The target is a bacterial CHRD domain-containing protein.

Target sequence: MNDSRVLAIALAGLLPVLPACGDDNTGSNGGAAATSFTATLSGANEVPAVTTTATGNATLTVDGTQITYTVNVTNLTNPVLSHIHLAAAGVNGPVRLNLCGTDDTPACSNVGTGVLVTGTNGNTLGITFDELLAAMRSGGAYVNVHTNSPGCTQGEPGCNPGGEIRGQVVAQ

Starting binder sequence: QLTKKEVYELIKKYIKELIKKYGYTMNDDQKYTFIQFMKVFAKRNGLDKKSRENFEKFFLEMIKKQQ

Predicted starting complex, target first:
Amino acid sequence: MNDSRVLAIALAGLLPVLPACGDDNTGSNGGAAATSFTATLSGANEVPAVTTTATGNATLTVDGTQITYTVNVTNLTNPVLSHIHLAAAGVNGPVRLNLCGTDDTPACSNVGTGVLVTGTNGNTLGITFDELLAAMRSGGAYVNVHTNSPGCTQGEPGCNPGGEIRGQVVAQ
Amino acid sequence: QLTKKEVYELIKKYIKELIKKYGYTMNDDQKYTFIQFMKVFAKRNGLDKKSRENFEKFFLEMIKKQQ
């Protein structure tokens, strides 16, 4: 007999009707139920900031324990990797999900302007999927794109191994 | 076109430069990302899996020497 499951469902059904009560002022309240996310990527969001004309955006959708995503870029040279990292804006954090350039993801396309990658991944690194999702809902995750080429000059466009464009993940 | 030997030496030079700049301050996230870079560059330039593993070993040895 699974009466506790029925009771849990009923309690969960009541939570969506309590708007913003107990929210802090960060604007992440709707994120508790969110399954769709965006990020706007720029060099100004990097830490330290990167001077570049490159920009990008990401759209991410959660389905079960998988994230399906598209990252688009403009004026980006030599992309090598893209990730979801966990940290607040202005703080650098660890890689928690690969998006492109690794064995478990598609290659990052070197198109300059266009689709960097479309993919699906749920193989989180060092945390559970639920922990990643909670960070995405709370504003504690960011998407970035790393650029590099052997022999390039560090800090120039196309030579930012620490990341060239970055944006916090925002619940929709 | 760069030969495989030229690619190998270029990646080793890049490893040395990165470790010189960041070696003793490099945290685990930076190490992970750098290892990913070496593997991508090696694969794109036709180097096999063993060469990619050798770069990881070389990187970790160079980091240890800086410690």
């Amino acid at each position: 007999m699974n009466d506790s499951r029925v009771l849990a469902i009923a309690l969960a059904g009541l939570l969506p009707v309590l708007p913003a009560c107990g929210d802090d002022n960060t604007g992440s309240n709707g994120g508790a139920a969110a399954t769709s996310f965006t990020a706007t990527l720029s060099g100004a969001n990097e830490v330290p900031a990167v001077t570049t004309t490159a920009t990008g955006n990401a759209t991410l959708t959660v389905d079960g324990t998988q994230i399906t995503y598209t990252v688009n870029v403009t004026n980006l040279t030599n992309p090598v990797l893209s990730h979801i990292h966990l940290a607040a804006a202005g703080v650098n954090g660890p890689v928690r999900l690969n998006l492109c350039g690794t064995d478990d993801t598609p290659a990052c396309s070197n198109v300059g302007t266009g689709v960097l990658v479309t993919g699906t991944n749920g193989n989180t690194l060092g945390i559970t999927f639920d922990e990643l999702l909670a960070a995405m809902r709370s504003g504690g995750a960011y998407v970035n794109v790393h650029t590099n080429s052997p022999g390039c000059t560090q800090g120039e466009p196309g030579c930012n191994p620490g990341g060239e464009i970055r944006g916090q993940v925002v619940a929709q | 076109q760069l030969t495989k030997k030229e690619v190998y030496e270029l990646i080793k030079k890049y490893i040395k430069e990165l470790i010189k700049k960041y070696g003793y301050t490099m945290n685990d996230d930076q190490k992970y990302t750098f290892i990913q870079f070496m593997k991508v560059f090696a694969k794109r330039n036709g180097l096999d899996k063993k060469s990619r593993e050798n770069f990881e070993k070389f990187f970790l040895e160079m980091i240890k020497k800086q410690q």

All structures and binding outcomes described here are computed predictions, not experimental measurements.

## Design 1: F41->S

The starting binder is the first reference, the best design so far. Its F41, on helix 2, lies against target V80, N148, S149 and P150. Predicted affinity after F41->S: reduced. The variant cannot be placed reliably on the target, perhaps because serine is too small to cover this patch.

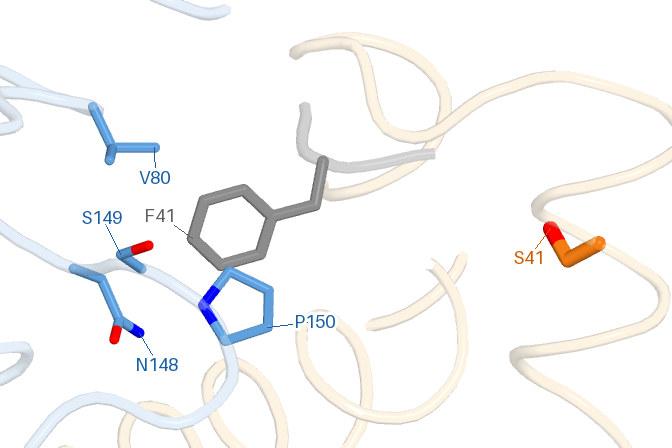
F41->S laid onto the earlier pose, with the old side chain gray, the new one orange, and target V80, N148, S149 and P150 blue. Only one of the repeated predictions is pictured each time, with dashes for its possible hydrogen bonds; the text counts only contacts that most of the models share.

## Design 2: F37->I

Binder F37, one turn earlier, touches target V80, L81, H146, N148 and P161. Per the model, F37->I probably boosts affinity. Isoleucine keeps all these partners except H146, and binder F34 now reaches P161. A more compact hydrophobic group may let the helix settle better. This design becomes the reference.

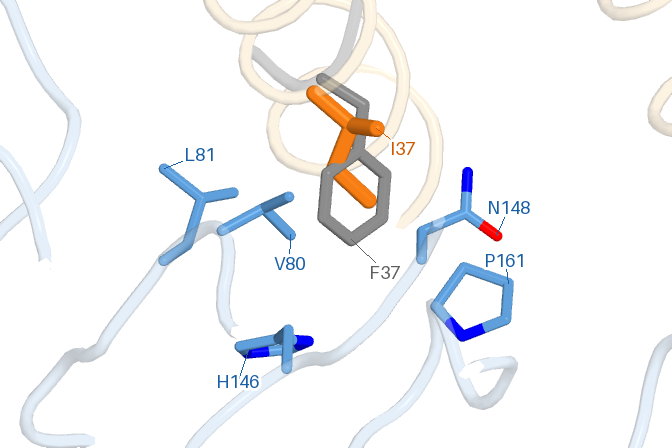
F37->I among target V80, L81, H146, N148 and P161.

## Design 3: Y14->R

On helix 1, binder Y14 rests against target N148. Should the binder carry Y14->R, its affinity is expected to fall sharply. Arginine hydrogen-bonds to target N148 and Q154, while binder Q36 loses target T102. Bonds from a flexible, charged chain seem a poor substitute for the ring's packing.

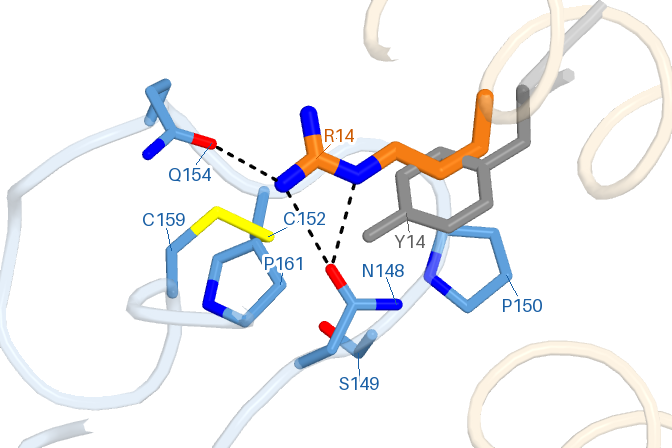
Y14->R beside target N148, S149, P150 and Q154.

## Design 4: Q36->K + F41->M

On helix 2, binder Q36 touches target L81 and T102, and binder F41 touches target P150. Modelled affinity after both replacements: greatly reduced. The binder adopts another pose, with lysine against target G101 and hydrogen-bonded to the backbone of T102 and T105, and methionine only grazing target N148. Neither replacement can be blamed alone.

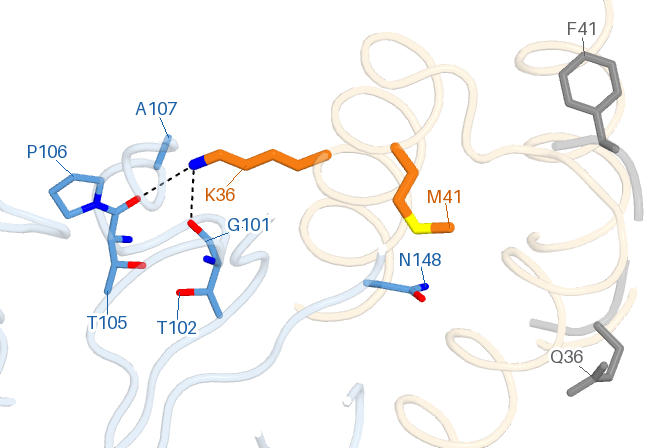
Q36->K + F41->M, with the old binder laid onto the new pose, near target G101, T102, T105 and N148.

## Design 5: D29->N

Binder D29, early in helix 2, leans on target P94. According to the model, D29->N probably raises affinity. Asparagine keeps that contact and hydrogen-bonds to the backbone of target G93 and V95, while binder F41 regains target V80. Unlike aspartate, the amide can both donate and accept hydrogen bonds, which plausibly suits exposed loop backbone. The replacement is carried forward.

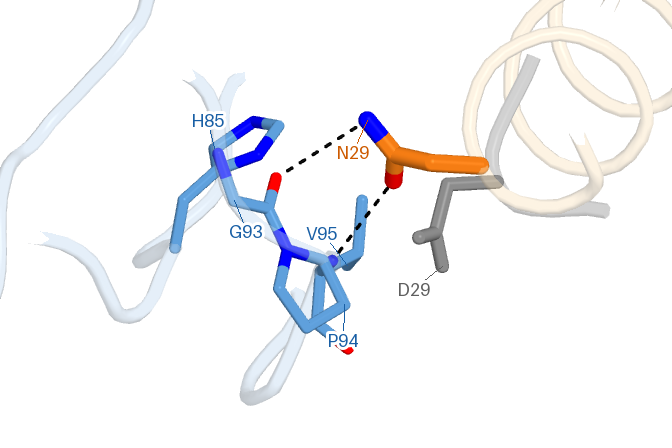
D29->N beside target H85, G93, P94 and V95.

## Design 6: R44->V

Farther along helix 2, binder R44 hydrogen-bonds to the backbone of target P79. With R44->V, affinity is predicted to fall. Valine finds no lasting partner, and binder Q36 and F41 lose packing. New contacts, including a salt bridge from binder K43 to target D103, apparently cannot make up for arginine's reach and hydrogen bond.

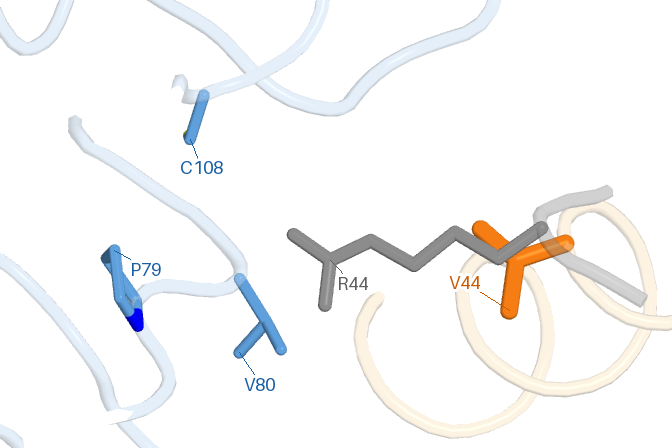
R44->V near target P79, V80 and C108.

## Design 7: K21->S

Binder K21, on helix 1, lies against target Q154. Computed affinity after K21->S: essentially unchanged. Serine makes no persistent contact, suggesting that the lysine contributes little. The reference keeps K21.

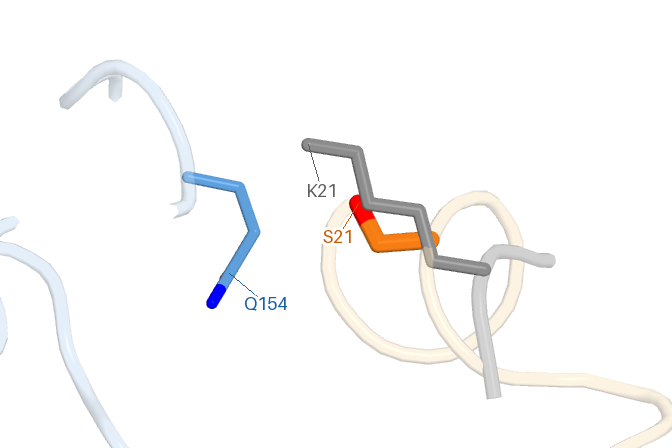
K21->S opposite target Q154.

## Design 8: N29->Q

Binder N29 touches target P94 and bonds to the backbone on either side of it. Per the model, N29->Q probably lowers affinity. Glutamine touches target G93 and P94 but forms neither bond, although binder Q36 gains bonds to target H83 and N98. The extra methylene likely moves the amide out of register with the loop.

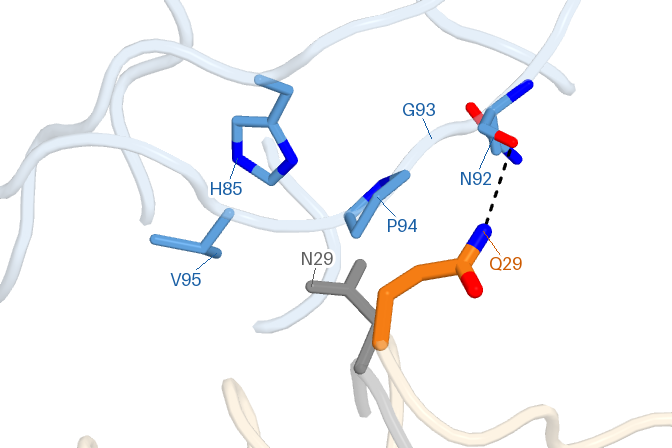
N29->Q beside target G93, P94 and V95.

## Design 9: K21->Y + T33->I

Binder K21 meets target Q154, while binder T33, on helix 2, meets the target's strand residue H146. Should the binder carry both replacements, its predicted affinity will rise. Tyrosine keeps Q154, and isoleucine spans H146 and target V95. Binder K43 gains a salt bridge to target D103, while binder Y32 and Q36 lose contacts. Added nonpolar surface may explain the gain, but the credit cannot be divided. Both enter the reference.

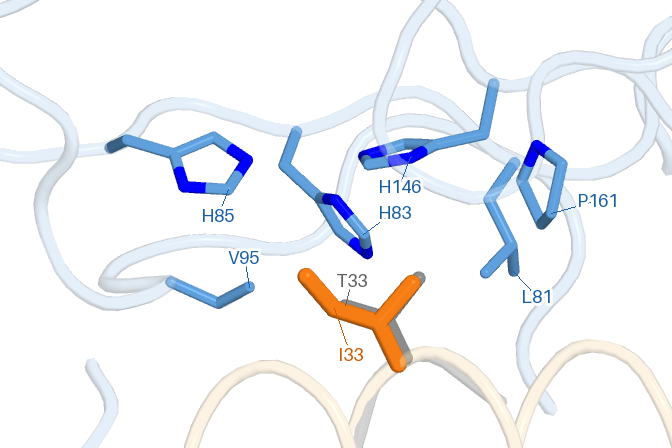
T33->I among target L81, H83, V95 and H146.

## Design 10: K43->Y

Binder K43, on helix 2, pairs with the negatively charged target D103. The model indicates that K43->Y probably lowers affinity greatly. Tyrosine has no stable partner, binder R52 loses its own bridge to D103, and binder N29 loses its bond to target G93. Binder Y14 gains a bond to target N148, but the lost charge pairing seems to matter more.

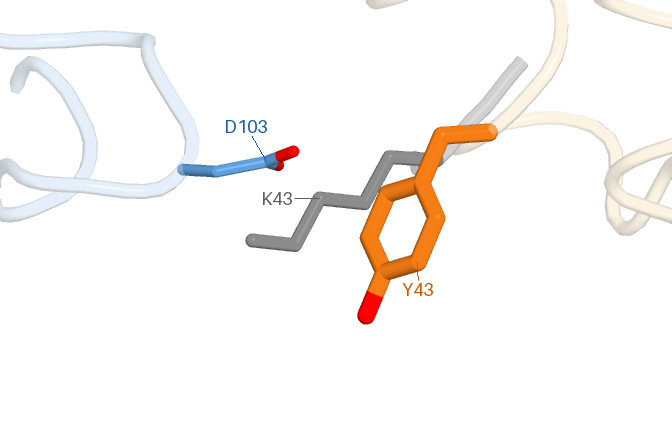
K43->Y near target D103.

## Design 11: R52->M

From helix 3, binder R52 also forms a salt bridge with target D103. Predicted affinity after R52->M: reduced. Methionine does not engage the target, and binder N29 again loses its G93 bond, though binder Y14 and Y32 gain contacts. The likely cause is that methionine offers length without positive charge.

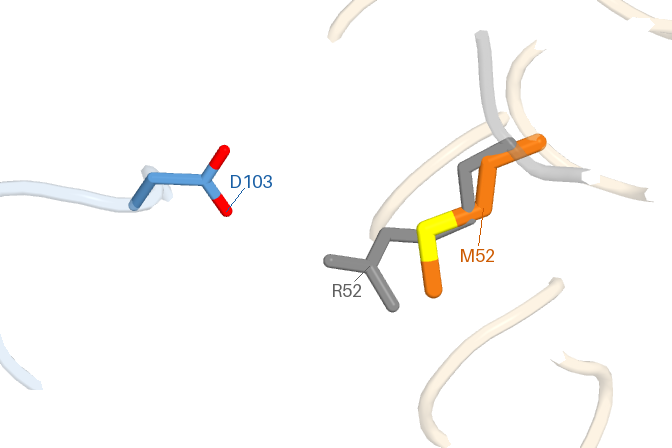
R52->M near target D103.

## Design 12: I37->N

Binder I37 sits among target V80, L81 and P161. Should the binder carry I37->N, its affinity is expected to drop steeply. Asparagine trades these contacts for a hydrogen bond to target N148, which binder Y14 also engages. A small polar amide presumably leaves the hydrophobic patch poorly covered.

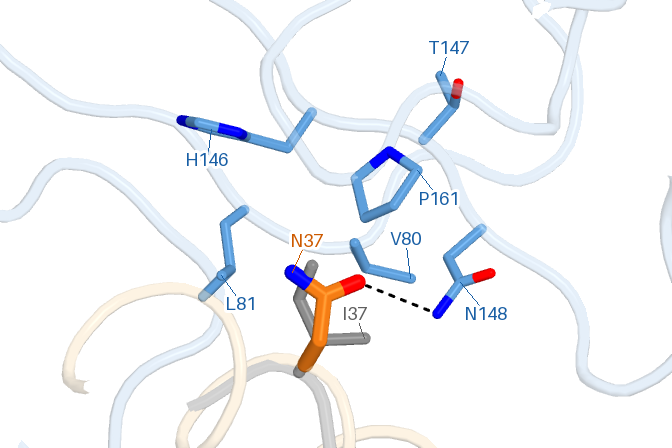
I37->N among target V80, L81, N148 and P161.

## Design 13: N29->V

Binder N29 grips the target loop from G93 to V95 through packing and backbone hydrogen bonds. Per the model, N29->V probably causes a large loss of affinity. Valine merely touches target G93 and P94, and binder L10 leaves target P150. With no polar group on its side chain, valine appears ill suited to this backbone.

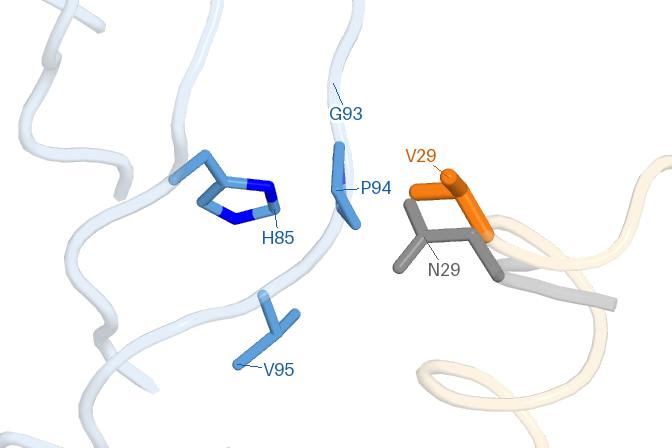
N29->V beside target H85, G93, P94 and V95.

## Design 14: F34->A

Binder F34, on helix 2, rests on target P161. Computed affinity after F34->A: improved. Alanine makes no lasting contact, but binder Y14 now bonds to target N148 and lies along S149 and P150. Binder L10 and L18 lose packing, and N29 loses its bond to target G93. Removing the bulky ring may let helix 1 sit differently against the target loop, though the contacts do not settle this. This design becomes the reference.

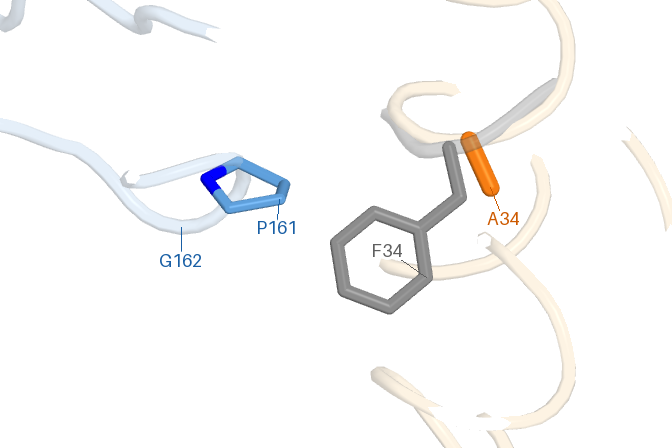
F34->A near target P161 and G162.

## Design 15: I33->L + R52->N

Binder I33 touches target V95 and H146, and binder R52 pairs with target D103. With both replacements, affinity is predicted to fall sharply. Leucine keeps the same partners and binder V40 gains target L81, but asparagine loses the salt bridge. That loss probably contributes, as with R52->M, while the effect of leucine's different branching cannot be separated.

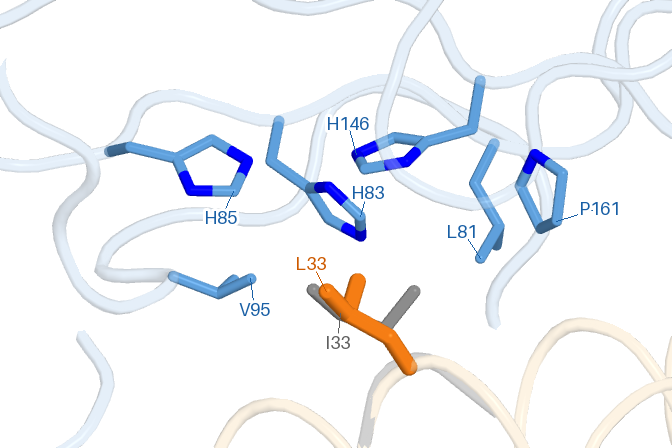
I33->L among target L81, H83, V95 and H146.

## Design 16: F41->H

In the reference, binder F41 touches target P150. Per the model, F41->H probably leaves affinity about the same. Histidine keeps P150, reaches target V80 and bonds to the backbone of N148, while binder E17 loses P150. Given the result with serine, a ring may be what this site needs, even a polar one. The reference keeps F41.

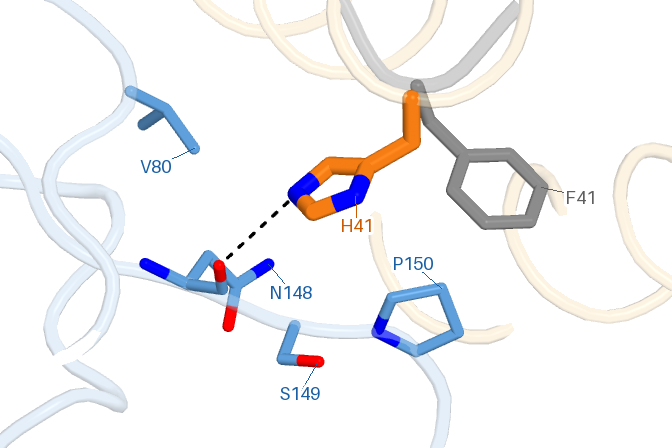
F41->H beside target V80, N148, S149 and P150.

## Design 17: Y14->L + N29->I

Binder Y14 lies along target N148 to P150 and bonds to N148. Binder N29 touches target P94 and bonds to the V95 backbone. Should the binder carry both replacements, its modelled affinity will fall greatly. No dependable bound arrangement emerges. Losing hydrogen-bonding groups at two separate loops is a plausible cause, with each one's share unknown.

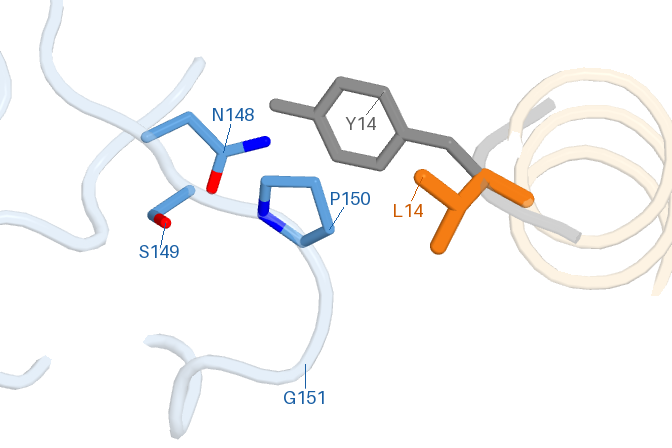
Y14->L laid onto the earlier pose, beside target N148, S149, P150 and G151.

## What the predictions favor

Design 14 is the best overall. It carries K21->Y + D29->N + T33->I + F34->A + F37->I and is predicted to bind far better than the starting binder, through a confidently modelled interface.

Final binder sequence: QLTKKEVYELIKKYIKELIKYYGYTMNDNQKYIAIQIMKVFAKRNGLDKKSRENFEKFFLEMIKKQQ

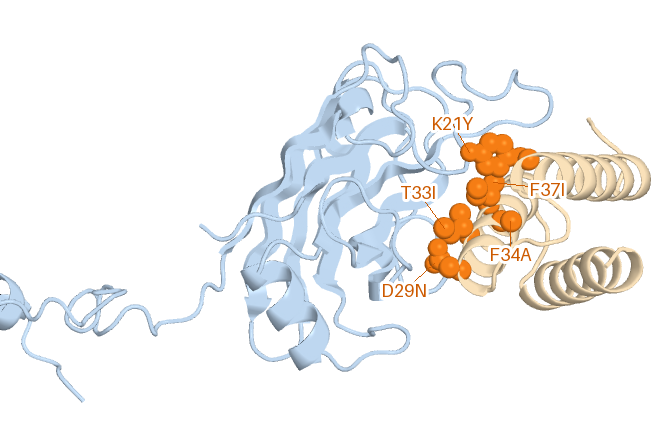
The final complex, with the target pale blue, the binder pale orange and side chains that differ from the start as orange spheres.

The predictions favor a compact hydrophobic center on helix 2. Binder I37 covers target V80, L81 and P161, flanked by binder I33 and V40, with Y32 and Q36 adding contacts. At position 37, isoleucine does better than phenylalanine and far better than asparagine. At 34, alanine is preferred to a bulky ring.

Around this center, the favored side chains match the target's loops. Position 29 does best with asparagine, whose short amide reaches the backbone of target V95. Rings suit 14 and 41, near target P150, while binder Y21 and Y22 rest on target P161. Arginine at 44 reaches the backbone of target P79. Positive charges are favored at 43 and 52, near target D103, although only R52 holds that salt bridge in the final model.

The predictions argue against removing those charges, placing arginine at 14, shrinking 41 to serine, or making 29 longer or nonpolar. A new hydrogen bond is not enough to recommend a replacement, especially when it costs existing packing.